Nanobody mutations against ribosomal protein uL22

An exposed phenylalanine marks this site on large ribosomal subunit protein uL22 of Symbiobacterium thermophilum. It sits on a helix, in a hydrophobic patch bordered by charged residues.

Target sequence: MEVKASARFVRIAPRKVRVVIDLVRGKSVNEALALLKFIPKRASEPVAKVIASAAANAEHNFSLNKDNLYIAKAYVDQGPTLKRYHPRQRGQAFPILKRTSHITVVVKEKEAK

Starting nanobody: QVQLVESGGGLAKPGGSLRLSCVATGTTFILITGGWYRQAPGKDRELVAEIDILRDTKYADSVKGRFTISRDDAKNAVYLQMSDLKSEDTAVYYCNIGAVRKIGGKYRLTPYWGQGTRVTVSS

Predicted starting complex, target first:
Amino acid sequence: MEVKASARFVRIAPRKVRVVIDLVRGKSVNEALALLKFIPKRASEPVAKVIASAAANAEHNFSLNKDNLYIAKAYVDQGPTLKRYHPRQRGQAFPILKRTSHITVVVKEKEAK
Amino acid sequence: QVQLVESGGGLAKPGGSLRLSCVATGTTFILITGGWYRQAPGKDRELVAEIDILRDTKYADSVKGRFTISRDDAKNAVYLQMSDLKSEDTAVYYCNIGAVRKIGGKYRLTPYWGQGTRVTVSS
Repeated sequence: MEVKASARFVRIAPRKVRVVIDLVRGKSVNEALALLKFIPKRASEPVAKVIASAAANAEHNFSLNKDNLYIAKAYVDQGPTLKRYHPRQRGQAFPILKRTSHITVVVKEKEAK
Repeated sequence: QVQLVESGGGLAKPGGSLRLSCVATGTTFILITGGWYRQAPGKDRELVAEIDILRDTKYADSVKGRFTISRDDAKNAVYLQMSDLKSEDTAVYYCNIGAVRKIGGKYRLTPYWGQGTRVTVSS
């Protein structure tokens, strides 16, 4: 049984998020959350939140034990690129591009031994 | 509970190559950082190379372009490929790792040091 959560429109470039996502793929939920606390990257918090949401969905909707969950799938899709203009005196402006990401995490129960 | 096994040191001629290995074993842990330090007789210990869990690297200026650090997470190993060796590279090389593991119910980052391996570069 797969349980998923997503965060959409995260204001971090997909490449920067993917670096962190690759690190946590395949790890247990508890291990991934602990590991992310020791990684000082902007993407660590949003990724941790999506993992926690997937685990909460598994507990709430399917009565699964968080301690028995692992990250079966994790991936990043490119979201829209937002244009923002810094205001300038006398009406001048220049664009700033803000890339966004959609983060998806799928958790499963570990197989019994 | 983490044990480091260092290997690959020894004698080399100028211009030669050596590959240092540091394999971490023990109970469940996550290798966060790996690195190599060296100390020549009568000198201060210095950082040679460092690699983090995201594979970002840092090198001492004296070894840039000649040494390459890498890691193998399946083996919990850190490697230092030393090329174009010089007499100035003669030192005892120490592996240093930072590992996360559960201690007393909490995850903690703990440093571990190897016993050192001697590298000698001489004619």

All structures and outcomes here are computed rather than measured, so they may be mistaken. Numbering is sequential along each chain and follows no antibody scheme. Each round mutates the template, meaning the best binder so far, in its binding loops, CDR1 to CDR3.

1. Q: What do p.Lys102Leu and p.Lys106Arg do in CDR3? A: Computed binding is about level, and the template stays. Neither position holds a steady target contact before or after, which may explain the indifference. Binder Leu54 gains a contact with target Ile39, without evident benefit.

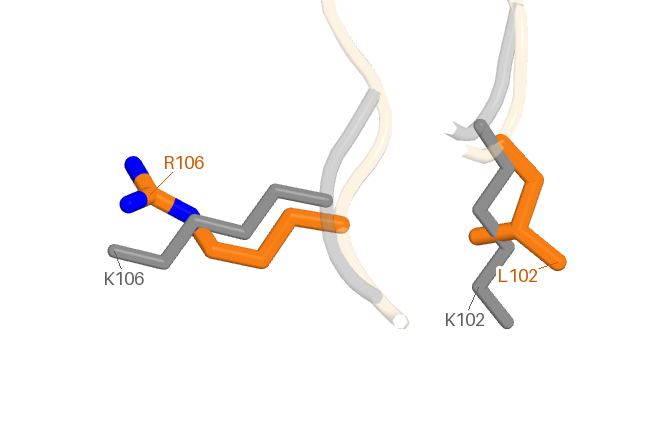
Mutations p.Lys102Leu and p.Lys106Arg, with old side chains gray and new ones orange; target residues, blue in close-ups, are too distant to appear here. Only one of the repeated predictions is pictured each time, with dashes for its possible hydrogen bonds; some don't hold up in repeat predictions, and the text doesn't count them.

2. Q: How do p.Tyr107Arg and p.Arg108Asp fare in CDR3? A: The pair comes out behind in the prediction. In the template, Tyr107 rests against target Ala34, while Arg108 only grazes target Phe38. The variant cannot be placed reliably, so its contacts are unknown, but arginine may suit that nonpolar spot less than a ring does.

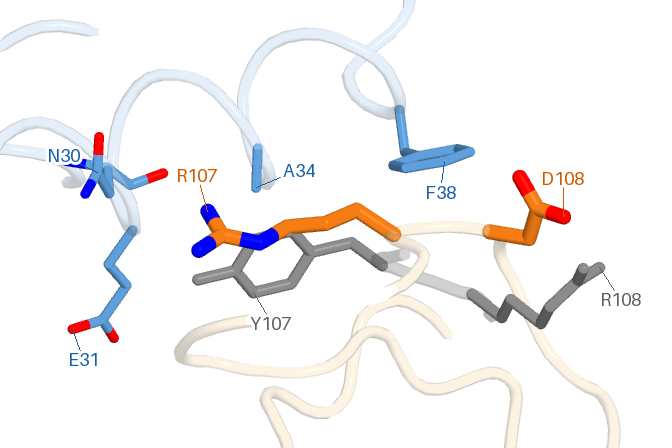
Mutations p.Tyr107Arg and p.Arg108Asp beside target Asn30, Glu31, Ala34 and Phe38.

3. Q: What follows from p.Ile30Gly in CDR1 and p.Val100Tyr in CDR3? A: Computed binding goes down. Binder Ile30 normally meets target Glu31 and Leu35, and Val100 meets target Phe38. No dependable complex emerges; glycine may leave a gap, or tyrosine may crowd the phenylalanine.

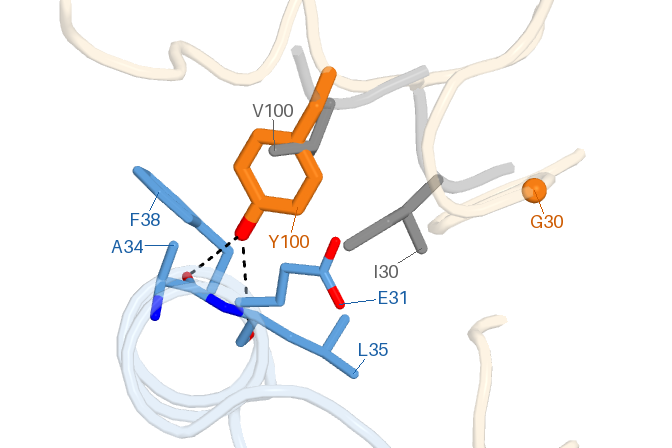
Mutations p.Val100Tyr and p.Ile30Gly with target Glu31, Ala34, Leu35 and Phe38.

4. Q: What about p.Leu54Ala in CDR2 with p.Leu109Arg in CDR3? A: The prediction hardly moves, and the template is kept. Binder Leu54 lies against target Val19 and Lys41, and Leu109 against target Phe38. The variant's placement is uncertain, and the contacts do not explain why losing both leucines is tolerated.

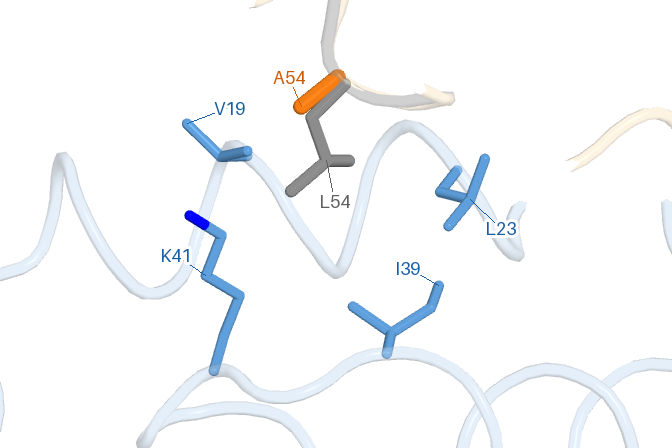
Mutation p.Leu54Ala, laid onto the template's pose, with target Val19, Leu23, Ile39 and Lys41.

5. Q: Where do p.Ile30Arg and p.Ile53Phe leave the design? A: It falls behind in the prediction. Binder Ile53, in CDR2, sits against target Leu23 and Leu35, sharing the latter with binder Ile30. Larger side chains may fit this patch poorly, though there is no trustworthy model to show it.

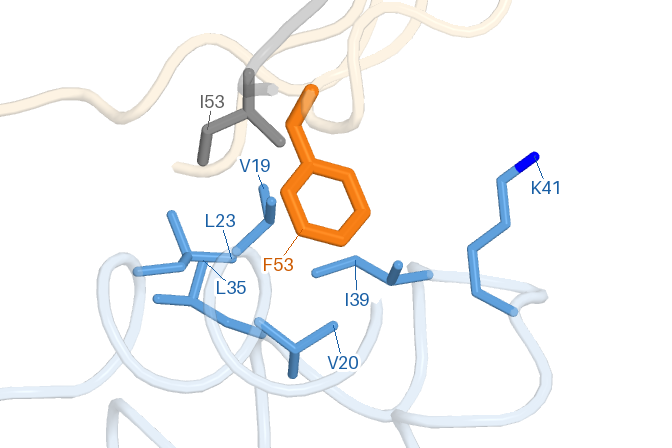
Mutation p.Ile53Phe among target Val19, Val20, Leu23, Leu35, Ile39 and Lys41.

6. Q: What happens with p.Leu54Ile and p.Tyr107Gln? A: Computed binding drops. The first mutation reshapes the side chain facing target Val19 and Lys41, and the second replaces the ring on target Ala34 with a polar amide. Losing the ring is the larger chemical change, but the new contacts are unresolved and neither mutation is isolated.

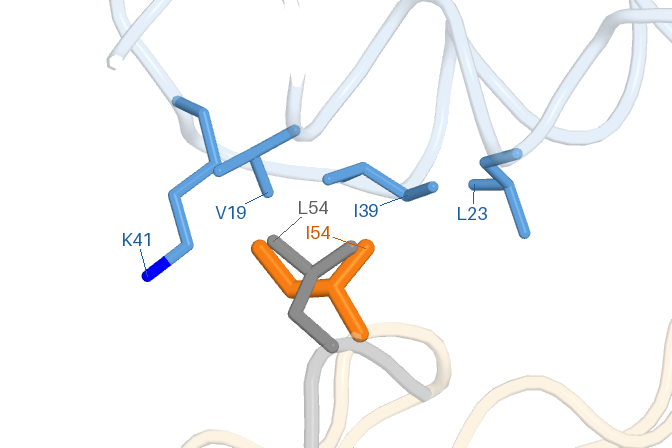
Mutation p.Leu54Ile near target Val19, Leu23, Ile39 and Lys41.

7. Q: How does the binder respond to p.Ile30Thr and p.Ile53Asn? A: It comes out behind in the prediction. Both original isoleucines help cover target Leu35. The variant has no settled placement, but burying polar groups against leucine would plausibly cost them their hydrogen bonds to water.

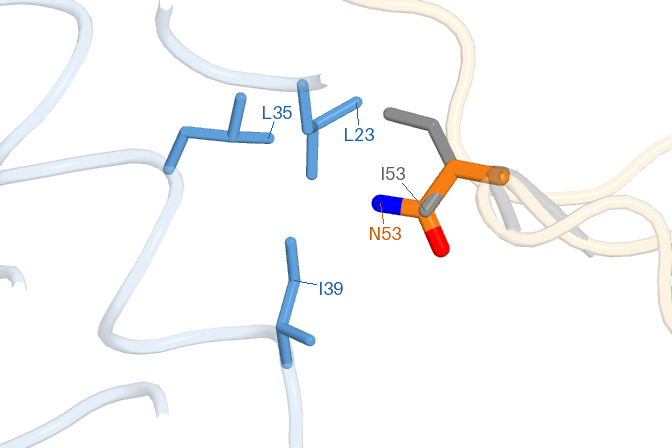
Mutation p.Ile53Asn, overlaid on the template's pose, with target Leu23, Leu35 and Ile39.

8. Q: What is the effect of p.Ile53Glu with p.Tyr107Arg? A: Computed binding goes down. Charges replace side chains that touch target Leu23, Leu35 and Ala34. None of these can pair with a charge, a possible reason for the loss, although the new arrangement is uncertain.

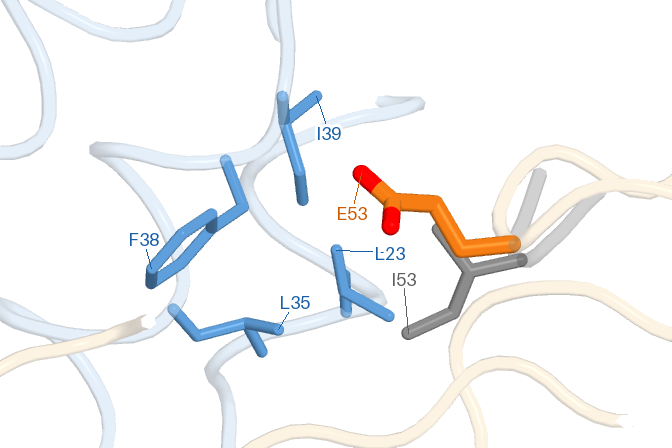
Mutation p.Ile53Glu, set on the template's pose, with target Leu23, Leu35, Phe38 and Ile39.

9. Q: And p.Ile30Ser with p.Ile53Ser? A: This variant trails the template in the prediction. Its contacts cannot be assigned, but small, polar serines probably cover target Leu23 and Leu35 less well than isoleucines do.

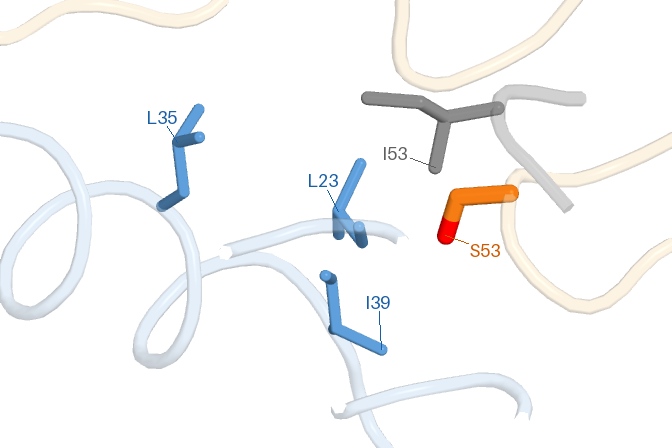
Mutation p.Ile53Ser facing target Leu23, Leu35 and Ile39.

10. Q: What do p.Tyr107Asp and p.Leu109Ile bring? A: Computed binding falls. The original residues lie on target Ala34 and Phe38, one helical turn apart. With no reliable new pose, one can only infer that aspartate lacks the ring's packing surface or that isoleucine's branching fits less well.

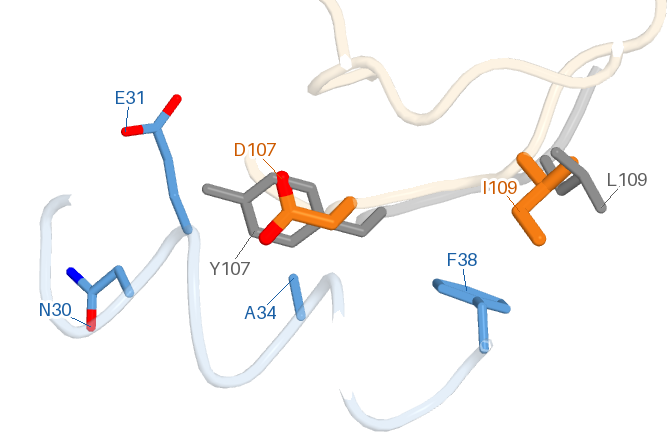
Mutations p.Tyr107Asp and p.Leu109Ile beside target Asn30, Glu31, Ala34 and Phe38.

11. Q: How does p.Ile30Lys combine with p.Leu109Ile? A: The combination comes out behind in the prediction. Lysine could in principle pair with target Glu31, but it also brings charge toward target Leu35, while the second mutation alters a partner of target Phe38. The model is too uncertain to separate these effects.

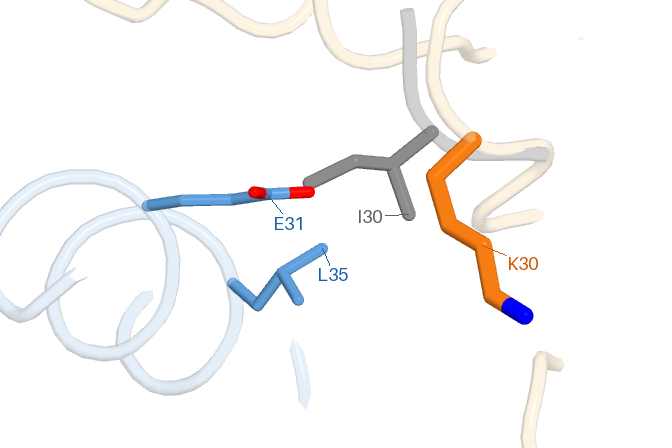
Mutation p.Ile30Lys with target Glu31 and Leu35.

12. Q: What results from p.Ile30Phe and p.Leu54Ile? A: Computed binding goes up, and this variant becomes the template. Binder Phe30 keeps the contacts with target Glu31 and Leu35 and also reaches target Lys27. Binder Ile54 meets target Val19 and Lys41, as leucine did. Both positions stay hydrophobic and the ring's reach may help, but neither mutation can take sole credit.

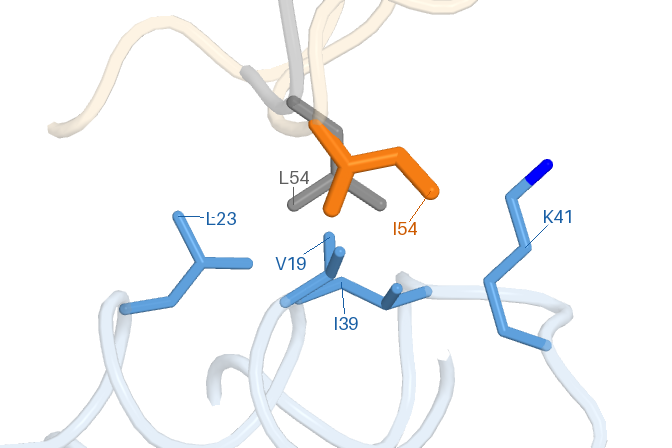
Mutation p.Leu54Ile against target Val19, Leu23, Ile39 and Lys41.

13. Q: What changes with p.Phe30Ile and p.Ile54Phe? A: The prediction is about even, so the template stands. Binder Ile30 touches only target Leu35, while Phe54 adds target Leu23 and Ile39 to its position's contacts. Binder Asp52 and Asp56 lose their salt bridges to target Lys41, and Ile53 loses its contact with target Ile39. The added packing may offset these losses.

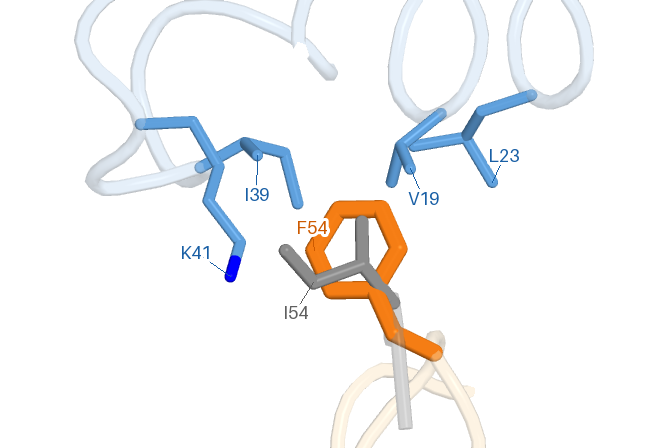
Mutation p.Ile54Phe with target Val19, Leu23, Ile39 and Lys41.

14. Q: How do p.Ile32Glu in CDR1 and p.Ile53Pro perform? A: They come out far behind in the prediction. Binder Ile32 only brushes target Leu35 and Phe38, whereas Ile53 nestles against target Leu23 and Ile39. No clear pose results; glutamate may bring charge too near the hydrophobic patch, and proline may distort CDR2.

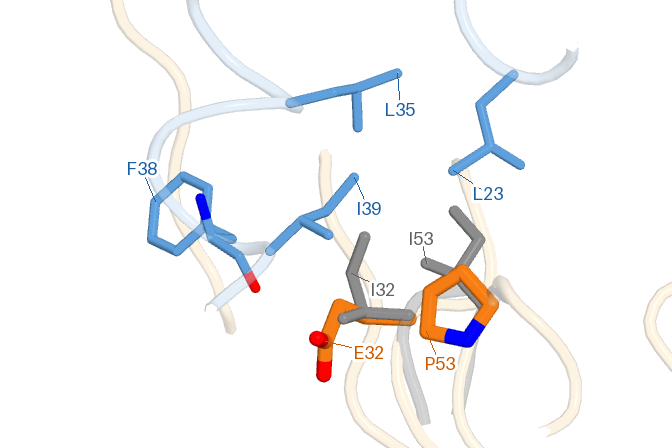
Mutations p.Ile32Glu and p.Ile53Pro, laid onto the template's pose, with target Leu23, Leu35, Phe38 and Ile39.

15. Q: What comes of p.Phe30Leu and p.Val100Asn? A: Computed binding goes down sharply. The binder gives up a ring spanning target Lys27, Glu31 and Leu35, and a nonpolar partner of target Phe38 turns polar. Either could weaken packing, but the variant's contacts remain undetermined.

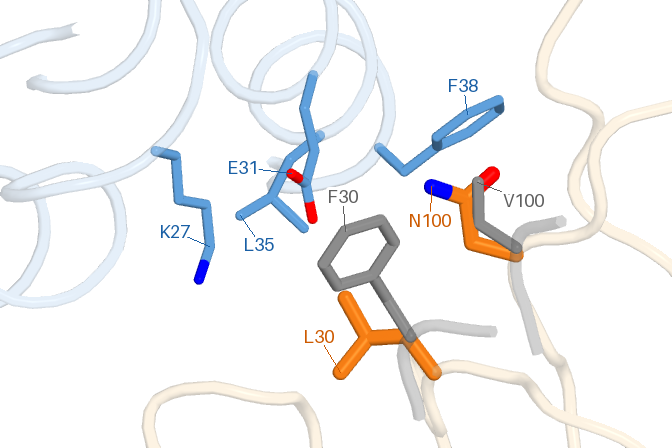
Mutations p.Phe30Leu and p.Val100Asn near target Lys27, Glu31, Leu35 and Phe38.

16. Q: What do p.Phe30Ile and, in CDR2, p.Arg55Glu do? A: The variant comes out far ahead in the prediction and becomes the template. Binder Arg55 has no steady partner, whereas Glu55 forms a salt bridge with target Arg15. The pose shifts, leaving binder Ile30 on target Leu23 and Leu35. Binder Asp52 and Ile53 now meet target Pro40, and Ile54 gains a backbone hydrogen bond to target Lys16. In exchange, these three lose, respectively, the salt bridge to target Lys41 and packing with target Leu23 and Val19. An acid plausibly suits this basic edge better than arginine, though p.Arg55Glu is never tested alone.

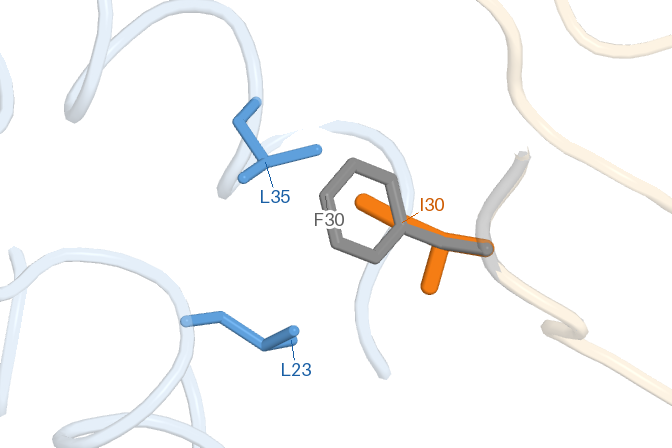
Mutation p.Phe30Ile, with the old binder laid onto the new pose, beside target Leu23 and Leu35.

17. Q: Where do p.Asp52Gly and p.Tyr107Arg lead? A: Computed binding falls steeply, and the template stays. Binder Asp52 rests on target Pro40, while Tyr107 hydrogen-bonds to target Glu31 and lies across target Glu31, Ala34, Leu35 and Phe38. The variant cannot be positioned with confidence; glycine may loosen CDR2, and arginine may be a poor substitute for the ring.

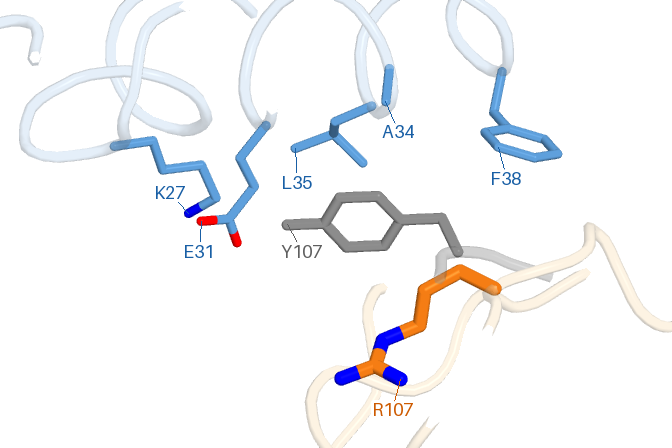
Mutation p.Tyr107Arg, overlaid on the template's pose, with target Lys27, Glu31, Ala34, Leu35 and Phe38.

The best design is that of round 16, far ahead of the start in the prediction and with a confidently modelled interface. It carries p.Leu54Ile and p.Arg55Glu, with position 30 back at isoleucine.

Final nanobody: QVQLVESGGGLAKPGGSLRLSCVATGTTFILITGGWYRQAPGKDRELVAEIDIIEDTKYADSVKGRFTISRDDAKNAVYLQMSDLKSEDTAVYYCNIGAVRKIGGKYRLTPYWGQGTRVTVSS

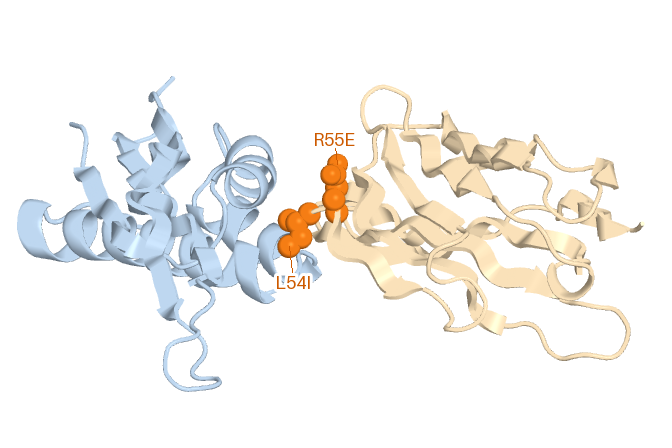
The whole final complex, with the target pale blue, the binder pale orange and the side chains from p.Leu54Ile and p.Arg55Glu as orange spheres.

For this target, the predictions favor a hydrophobic center with matched charges around it. Binder position 30 suits isoleucine or phenylalanine over target Leu35. Binder Ile53 covers target Val19, Ile39 and Pro40, and Ile54 lies against target Lys16, Pro40, Arg42 and Ala43. In CDR3, Val100, Leu109 and the aromatic Tyr107 gather around target Phe38.

At the edges, the favored design has an acidic CDR2, with Glu55 pairing with target Arg15 and Asp56 with target Lys16 and Arg42. In CDR3, Lys102 pairs with target Glu31.

Because the mutations come in pairs, advice on single positions is tentative. Still, the predictions argue against small, polar or charged residues at binder position 30, and against replacing Ile53, Val100 or Tyr107.